# Mutating a minibinder against a Planctomycetaceae antioxidant protein

The target was the alkyl hydroperoxide reductase subunit C/thiol specific antioxidant domain-containing protein from a Planctomycetaceae bacterium.

Target sequence: MPFCRFASRIRRSAVVAFALAVLTVAGGADKPPIRSGRSIGQAVPSFYVRAVTGPLRNKSICYVCRNGSRPCVMVLFRNTGPALGKLLKEIDKVVDRNRAEGLRSFGVLISPDPGRAISPLQTMAFNQKVSLPLSVATDVVGSPSCQNIHRQAEVTVVLYRRMKVVGRFGFRSRELDDVGTRRVLVGIKQLLGESQN

Starting binder sequence: SIERYAKIIMEVLGVKDPLDKNFLYQMLNEEGGNLDEEEFIEFFRRMARYFLGSDGDDSEEERARREREARRLLRQ

Here is the predicted structure of the unmutated complex.
């Protein structure tokens, strides 16, 4: 199982340069949808986060490790906000209804300064009544050698099972809306159909 | 009274970590000490959601039991 440790086993070299090629594809006011996250069929690497909410709060944990082969919804985001909170609450409802089928979810705020990101994340979680576990991590989690998050993606949703990507969604700043949320929820329904045999 | 609310929540949800206590008091100070019973139970649900989330083996039955206990303690 691949692991996103950037200190010893994973070379952090040169892959960063490829992000520029993606930026050059986008042109004009109506940009094409971004692809954020690892490609369909690729492994989801393990990585550590600092949990902020939920039963593991205040600890360093690996949700990919803990969730194992289960169907999962992973949400990586760079900022908090009402549209994100609404998406997370809709995911909460789906997970609650499908927990017995193994569905799990978690959210990760990736930031160049995760310590400063804790307070706004706490505020969003509490005020918007988000139940799924939320966490912070360094921006390195978004690198191509880890989760491969597009530089322009404010919100990335990765659907995976057996630690392999089955769906992904990327949203630029202000792009996440009710239509995008519905598309994510449809994707989760498809993920669950696959996990039931 | 904020202190009374805090004691109930800490007892029912098992809040022991100083960072968690600080967050609880921060949120109670913003909410205020003059909640009616239903306002308190709604605040309790928000704290339970924050501390326990959806990742545990937390059944609807267990959530309802904690709410009943919180309500019982509030009425004392």
């Amino acid at each position: 199982m691949p692991f996103c440790r950037f200190a010893s086993r994973i070379r952090r070299s040169a892959v960063v340069a490829f992000a520029l090629a993606v930026l050059t594809v986008a042109g004009g006011a109506d940009k094409p949808p971004i692809r954020s996250g690892r490609s369909i069929g690729q492994a989801v690497p393990s990585f550590y986060v600092r949990a902020v909410t939920g039963p593991l709060r205040n600890k360093s944990i690996c949700y990919v490790c803990r969730n194992g082969s289960r169907p999962c919804v992973m949400v990586l985001f760079r900022n908090t906000g009402p549209a994100l909170g609404k998406l997370l609450k809709e995911i909460d409802k789906v997970v609650d209804r499908n927990r017995a089928e193994g569905l799990r979810s978690f959210g990760v705020l990736i930031s160049p300064d995760p310590g400063r990101a804790i307070s706004p994340l706490q505020t969003m979680a509490f005020n918007q009544k988000v139940s799924l576990p939320l966490s912070v991590a360094t921006d390195v989690v978004g690198s191509p050698s880890c989760q491969n998050i597009h530089r322009q993606a404010e919100v990335t949703v990765v659907l995976y099972r057996r630690m392999k990507v089955v769906g992904r969604f990327g949203f630029r700043s202000r792009e996440l809306d009710d239509v995008g949320t519905r598309r994510v929820l449809v994707g989760i329904k498809q993920l669950l159909g696959e996990s039931q045999n | 009274s904020i202190e009374r609310y805090a004691k109930i929540i800490m007892e029912v949800l098992g809040v022991k970590d100083p960072l968690d206590k600080n967050f609880l008091y921060q949120m109670l100070n913003e909410e205020g000490g003059n909640l009616d019973e239903e306002e308190f139970i709604e605040f309790f649900r928000r704290m339970a959601r924050y501390f326990l989330g959806s990742d545990g083996d937390d059944s609807e039955e267990e959530r309802a039991r904690r709410e009943r206990e919180a309500r019982r303690l509030l009425r004392q």

All structures and binding changes described here were predicted by a computational model, not observed in experiments.

## Design 1: D55E

The mutation D55E was predicted to leave binding about the same. Binder loop residue Asp55 rested against the target's Pro55, and glutamate, one carbon longer with the same charge, did likewise. Binder Arg46 lost its hydrogen bond to target Asn127 at no evident cost. The starting binder remained the parent sequence.

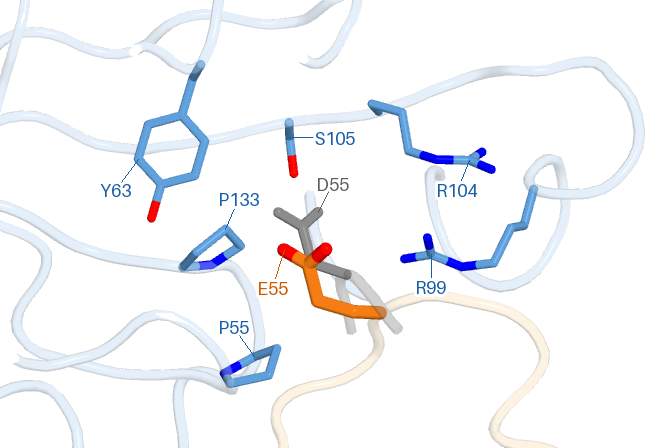
D55E near target Pro55, Arg99 and Pro133, with the old side chain in gray, the new one in orange and target residues in blue. These views use one predicted model apiece and draw its polar contacts as dashes; the discussion ignores those that don't recur across predictions.

## Design 2: M27Q

M27Q, in the binder's second helix, was predicted to diminish binding sharply and was discarded. Met27 had lain against the target's Phe126, whereas the mutant could not be placed reliably on the target. A polar amide was probably a poor substitute for greasy methionine beside an aromatic ring.

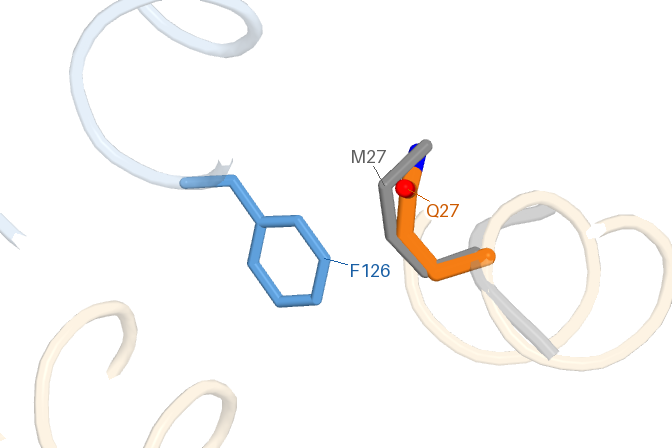
M27Q beside target Phe126.

## Design 3: R46K

With R46K, in the third helix, predicted binding hardly changed. Lysine preserved the arginine's contacts with target Phe126 and Lys129 but not its hydrogen bond to Asn127. The long carbon stem shared by both side chains seemed to matter more than that bond. The parent sequence kept arginine.

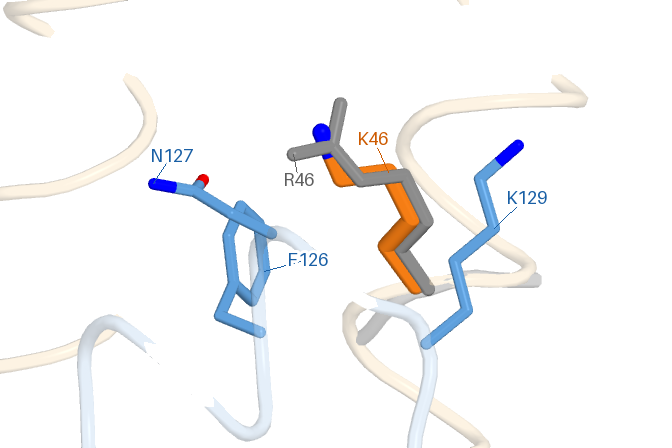
R46K with target Phe126, Asn127 and Lys129.

## Design 4: Q26K

Q26K, in the second helix, was predicted to boost binding greatly. Binder Gln26 had no lasting contact with the target, and the new lysine only grazed target Ser119, while binder Arg46 lost its hydrogen bond to target Asn127. Lysine can reach out to a serine hydroxyl, but so faint a contact did not explain so large a gain. This design became the parent sequence.

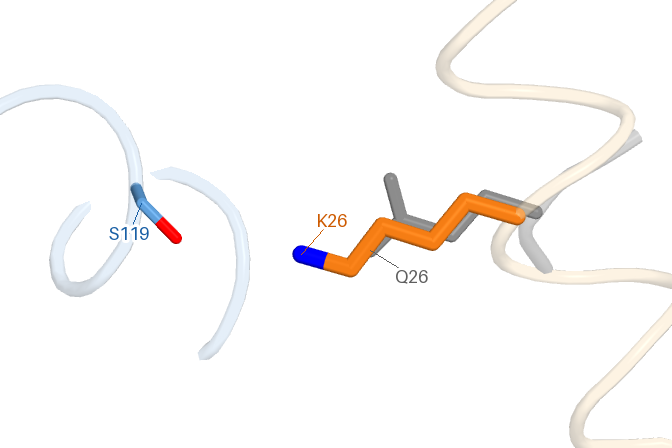
Q26K near target Ser119.

## Design 5: R49E

The charge reversal R49E was predicted to diminish binding severely and was not kept. From the binder's third helix, Arg49 had stretched along target Lys129, Val130 and Ser131. Glutamate yielded no dependable complex, despite the positive lysine nearby. Its shorter reach, its negative charge or both may have been responsible.

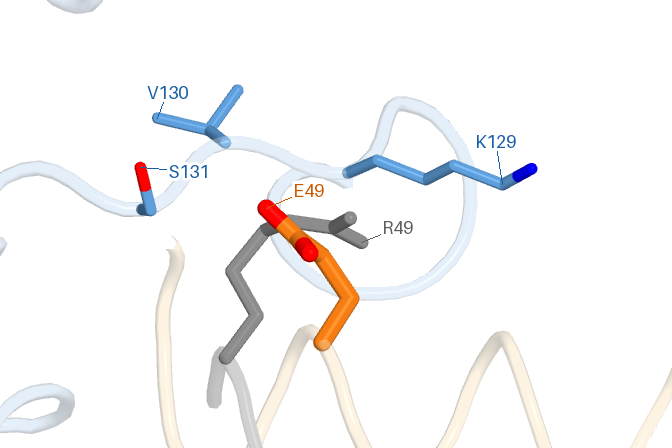
R49E alongside target Lys129, Val130 and Ser131.

## Design 6: D20Y and S54Q

Together, D20Y and S54Q were predicted to diminish binding greatly. Asp20, in the binder's second helix, had formed a salt bridge with target Arg57 and a hydrogen bond with Asn58. Binder loop residue Ser54 had hydrogen-bonded to target Arg99 and, backbone to backbone, to Ser131.

The mutant's placement was uncertain. Both replacements were larger and might have crowded these polar contacts, but their effects could not be separated. Neither was retained.

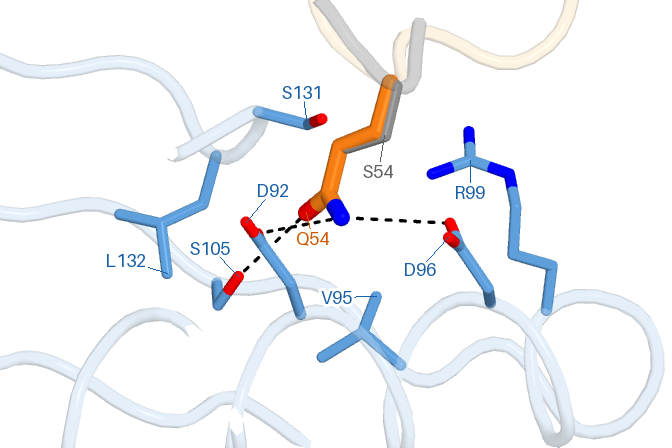
S54Q among target residues including Asp96, Arg99 and Ser131.

## Design 7: R49W and Y50L

The third-helix pair R49W and Y50L was predicted to diminish binding. Tryptophan touched target Ser131 but gave up arginine's contacts with Lys129 and Val130. Leucine kept the backbone bond to target Gly54 and nestled against Thr53, Ala125 and Phe126, but lacked tyrosine's hydroxyl for hydrogen bonds to Gln122 and the Val52 backbone.

Binder Ser54 also lost its backbone bonds. New contacts, including a hydrogen bond from binder Lys26 to target Thr123, apparently did not compensate, and the pair was dropped.

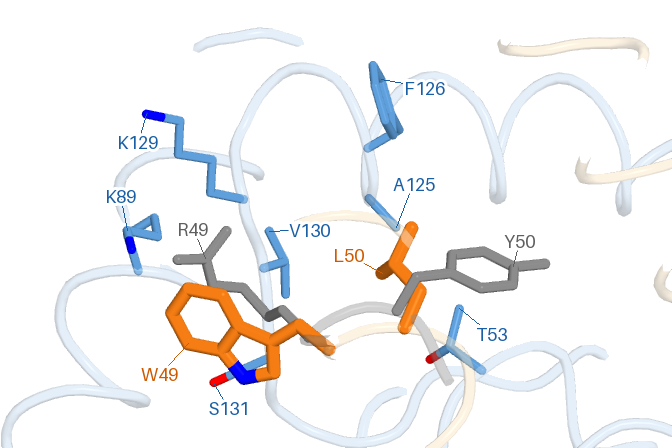
R49W and Y50L with target residues including Thr53, Phe126 and Ser131.

## Design 8: D55E

D55E, now on the parent sequence carrying Lys26, made no appreciable difference to predicted binding. Either acidic side chain in this binder loop leaned on target Pro55, so the extra length seemed to add little. The parent sequence stayed as it was.

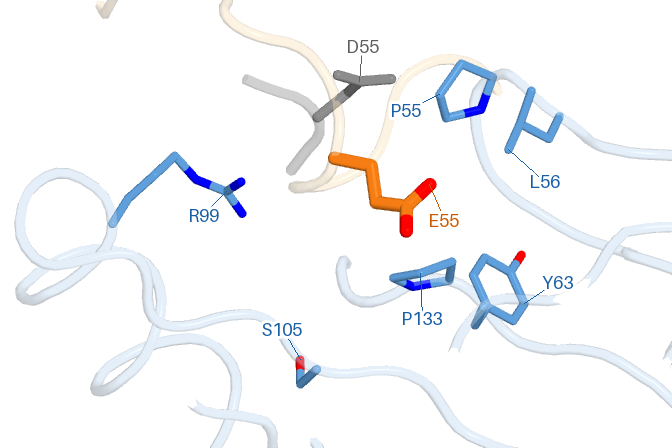
D55E near target Pro55, Leu56 and Pro133.

## Design 9: M27A

Shortening a second-helix side chain with M27A was predicted to diminish binding. Alanine still touched target Phe126, but a methyl group presumably covered less of the ring than methionine had. Given the larger loss with glutamine, the position appeared to need both nonpolar character and reach. Methionine stayed.

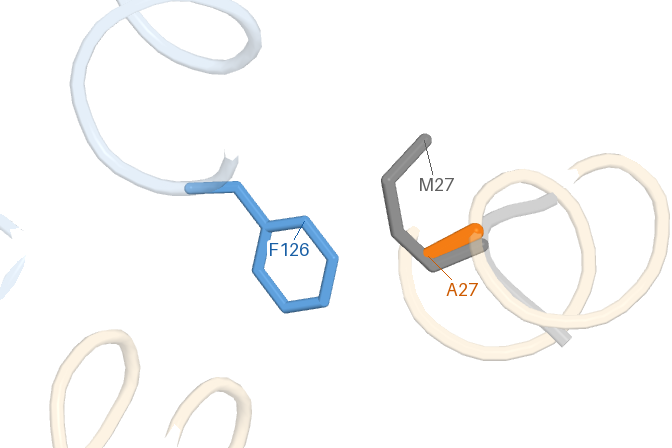
M27A beside target Phe126.

## Design 10: F23V and G56E

Combining F23V with G56E was predicted to diminish binding steeply. Phe23, in the binder's second helix, had pressed against target Gln122 and Phe126, while binder loop residue Gly56 just brushed target Arg99. No trustworthy arrangement emerged for the mutant. Losing the aromatic ring was a plausible cause, though replacing a flexible glycine could also have strained the loop. Both mutations were set aside.

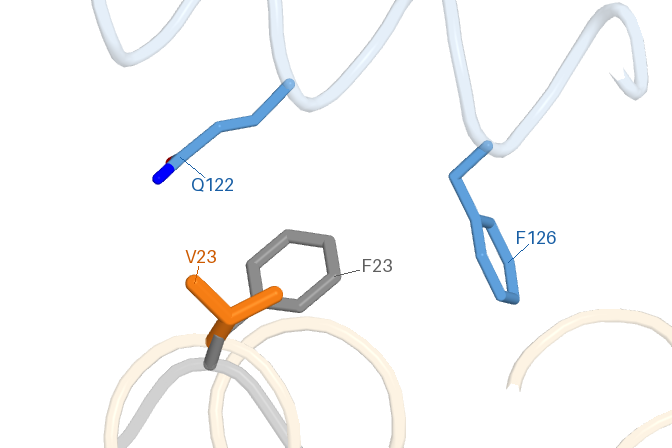
F23V with target Gln122 and Phe126.

## Design 11: D20Q and R46I

A design carrying D20Q and R46I was predicted to diminish binding heavily and went no further. Glutamine removed the charge that binder Asp20 had paired with target Arg57. Short, branched isoleucine replaced the binder arginine that had lain across target Phe126 and Lys129. The resulting complex was too uncertain to show which change mattered.

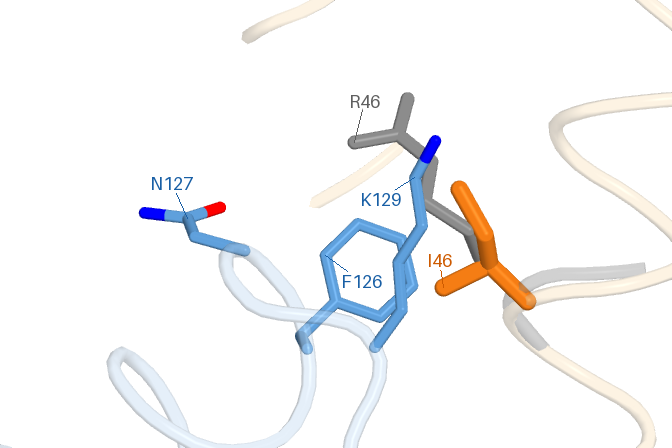
R46I overlaid on the parent sequence's pose, with target Phe126, Asn127 and Lys129.

## Design 12: R46Y and F51L

R46Y and F51L, both in the third helix, were predicted to diminish binding by a wide margin. Binder Arg46 had contacted target Phe126 and Lys129, and binder Phe51 had met target Arg57 through packing and a backbone hydrogen bond. The mutant found no convincing position. A rigid ring may have fitted poorly where flexible arginine or lysine had served, but the leucine could not be ruled out. Neither was adopted.

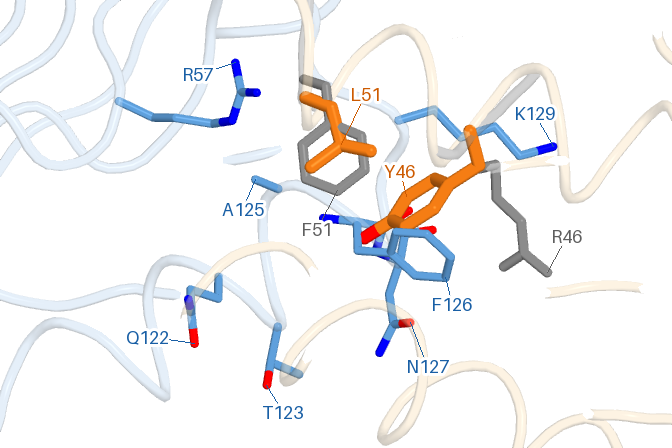
R46Y and F51L overlaid on the parent sequence's pose, near target Arg57, Phe126 and Lys129.

## Design 13: D20G and F51A

D20G and F51A, in the second and third helices, were predicted to boost binding. Glycine gave up the salt bridge to target Arg57 and the hydrogen bond to Asn58. Alanine kept the backbone bond to Arg57 without the ring's packing.

Meanwhile, binder Asp17 took over the salt bridge, and binder Leu19 gained contact with target Ile118. The smaller side chains may have let the proteins settle together differently, although neither mutation could be credited alone. Both entered the parent sequence.

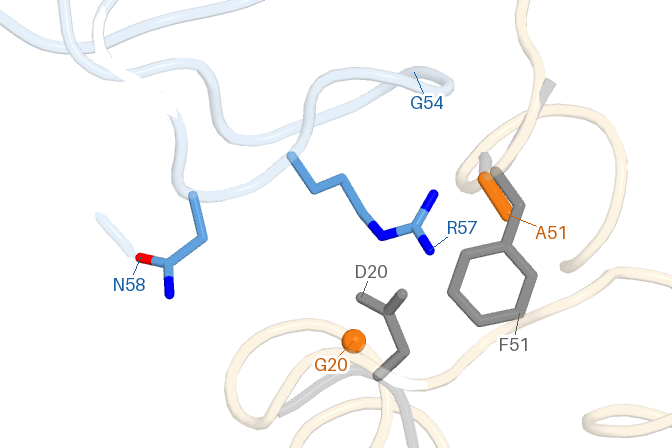
D20G and F51A around target Gly54, Arg57 and Asn58.

## Design 14: F23H and R46G

Pairing F23H with R46G was predicted to diminish binding drastically. Binder Phe23 had covered target Gln122, Thr123 and Phe126, and binder Arg46 had also rested on Phe126, though close to the like charge of target Lys129.

The mutant had no well-defined bound position. Any relief of repulsion was probably outweighed by histidine's polarity, the loss of arginine's packing or glycine's tendency to loosen a helix. The parent sequence was unchanged.

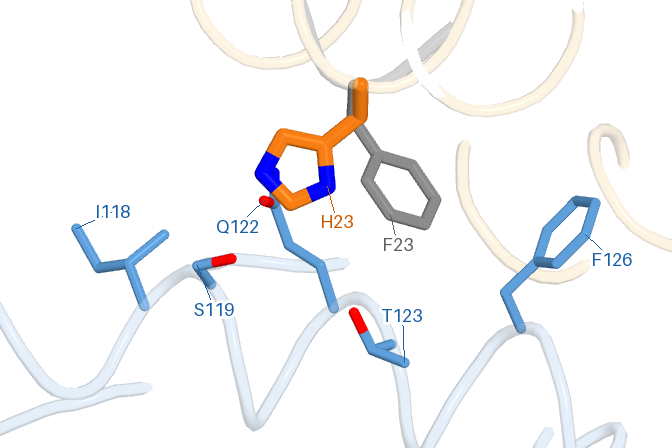
F23H overlaid on the parent sequence's pose, near target Gln122, Thr123 and Phe126.

## Design 15: D36S and D55E

The loop mutations D36S and D55E were predicted to boost binding, and both were carried forward. Binder position 36 made no persistent target contact before or after. Glu55 reached target Pro133 as well as Pro55, and binder Ser54 gained a hydrogen bond to target Arg99.

Glutamate's length may have helped here, yet D55E alone had twice been neutral. The difference could have come from D36S, the altered parent sequence or their combination.

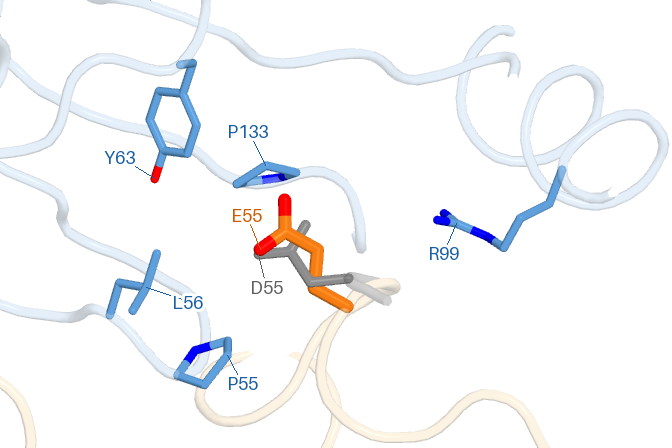
D55E with target residues including Pro55, Arg99 and Pro133.

## Design 16: M47L and R49K

In the third helix, M47L plus R49K was predicted to diminish binding. Leucine maintained methionine's contact with target Phe126, while lysine touched target Lys129 and Ser131 but missed Val130. The salt bridge from binder Glu42 to target Lys129 disappeared, as did the binder's Ser54 hydrogen bond to target Arg99 and its Glu55 contact with target Pro55. Side-chain shape seemed to matter even with charge and nonpolar character conserved. The pair was rejected.

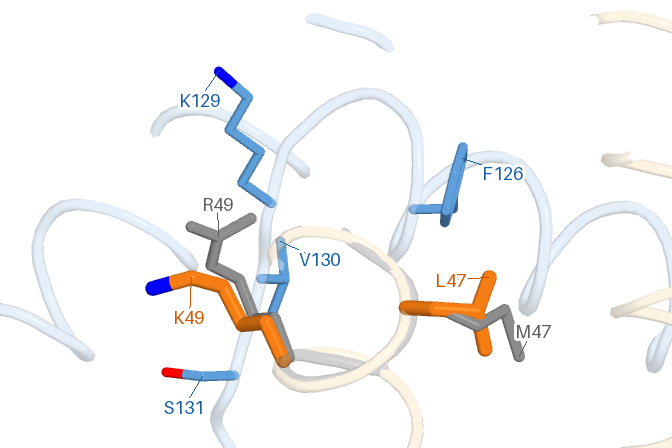
M47L and R49K beside target Phe126, Lys129, Val130 and Ser131.

## Design 17: D17N

The single mutation D17N was predicted to diminish binding greatly. Binder loop residue Asp17 had formed a salt bridge with target Arg57, whereas asparagine only skimmed Arg57 and Asn58. Binder Ser54 also lost its hydrogen bond to target Arg99. Because aspartate and asparagine are nearly the same size, the missing charge was the likeliest cause. Aspartate was retained.

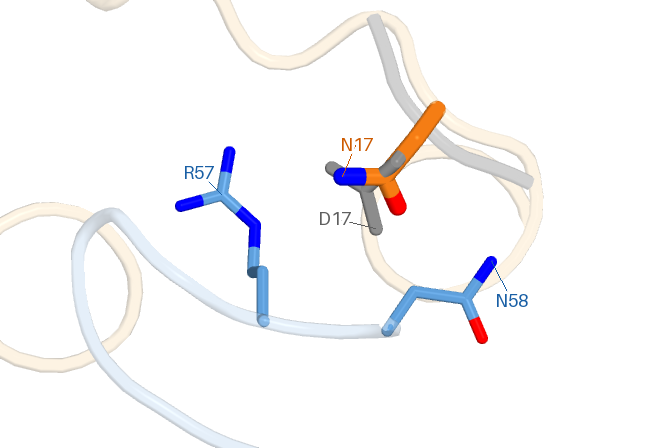
D17N near target Arg57 and Asn58.

## Design 18: A51Y

Placing a ring in the third helix with A51Y was predicted to diminish binding. Tyrosine kept the backbone bond to target Arg57 and added packing there. However, binder Leu19 lost its contact with target Ile118 and its backbone bond to Gln122, and binder Phe23 parted from target Thr123. Bulk at this spot may have held the second helix away from the target, and alanine stayed.

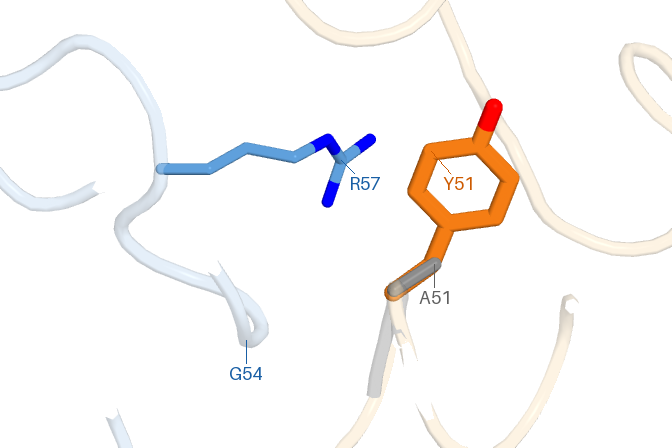
A51Y with target Gly54 and Arg57.

## D20G, Q26K, D36S, F51A and D55E together

Design 15 was the best overall. Its five accumulated mutations were predicted to boost binding greatly over the starting binder, and its interface was modelled with confidence.

Final binder sequence: SIERYAKIIMEVLGVKDPLGKNFLYKMLNEEGGNLSEEEFIEFFRRMARYALGSEGDDSEEERARREREARRLLRQ

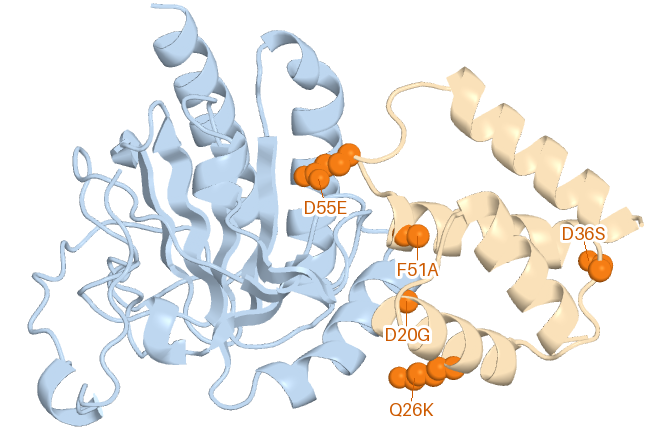
The whole final complex, with the target in pale blue, the binder in pale orange and side chains that differ from the start as orange spheres.

## What this target wants from a binder

The predictions favored a nonpolar cradle around target Phe126, built from binder Phe23, Met27, Phe43, Met47 and the stem of Arg46. Position 27 gave the clearest evidence, preferring a long, nonpolar side chain to a small or polar one. Position 46 accepted either arginine or lysine. Support for keeping Phe23 and Met47 came only from paired mutations.

At target Arg57, the predictions favored an acidic partner, supplied first by binder Asp20 and later by Asp17. The later arrangement came with small residues at binder positions 20 and 51, and with Leu19 reaching target Ile118. Lysine at binder position 26 was strongly preferred over glutamine, and in the final model it hydrogen-bonded to target Ser119.

The best predicted interface also kept binder Arg49 along target residues 129 to 131, binder Glu42 paired with target Lys129, and binder Tyr50 hydrogen-bonded to target Val52 and Gln122. In the following binder loop, Ser54 bonded to target Arg99 and Ser131, while Glu55 lay against target Pro55 and Pro133.

The changes to avoid, according to these predictions, were thinning the packing around target Phe126, neutralizing the partner of target Arg57, putting glutamate at binder position 49 and returning bulk to position 51 once Asp17 held the salt bridge.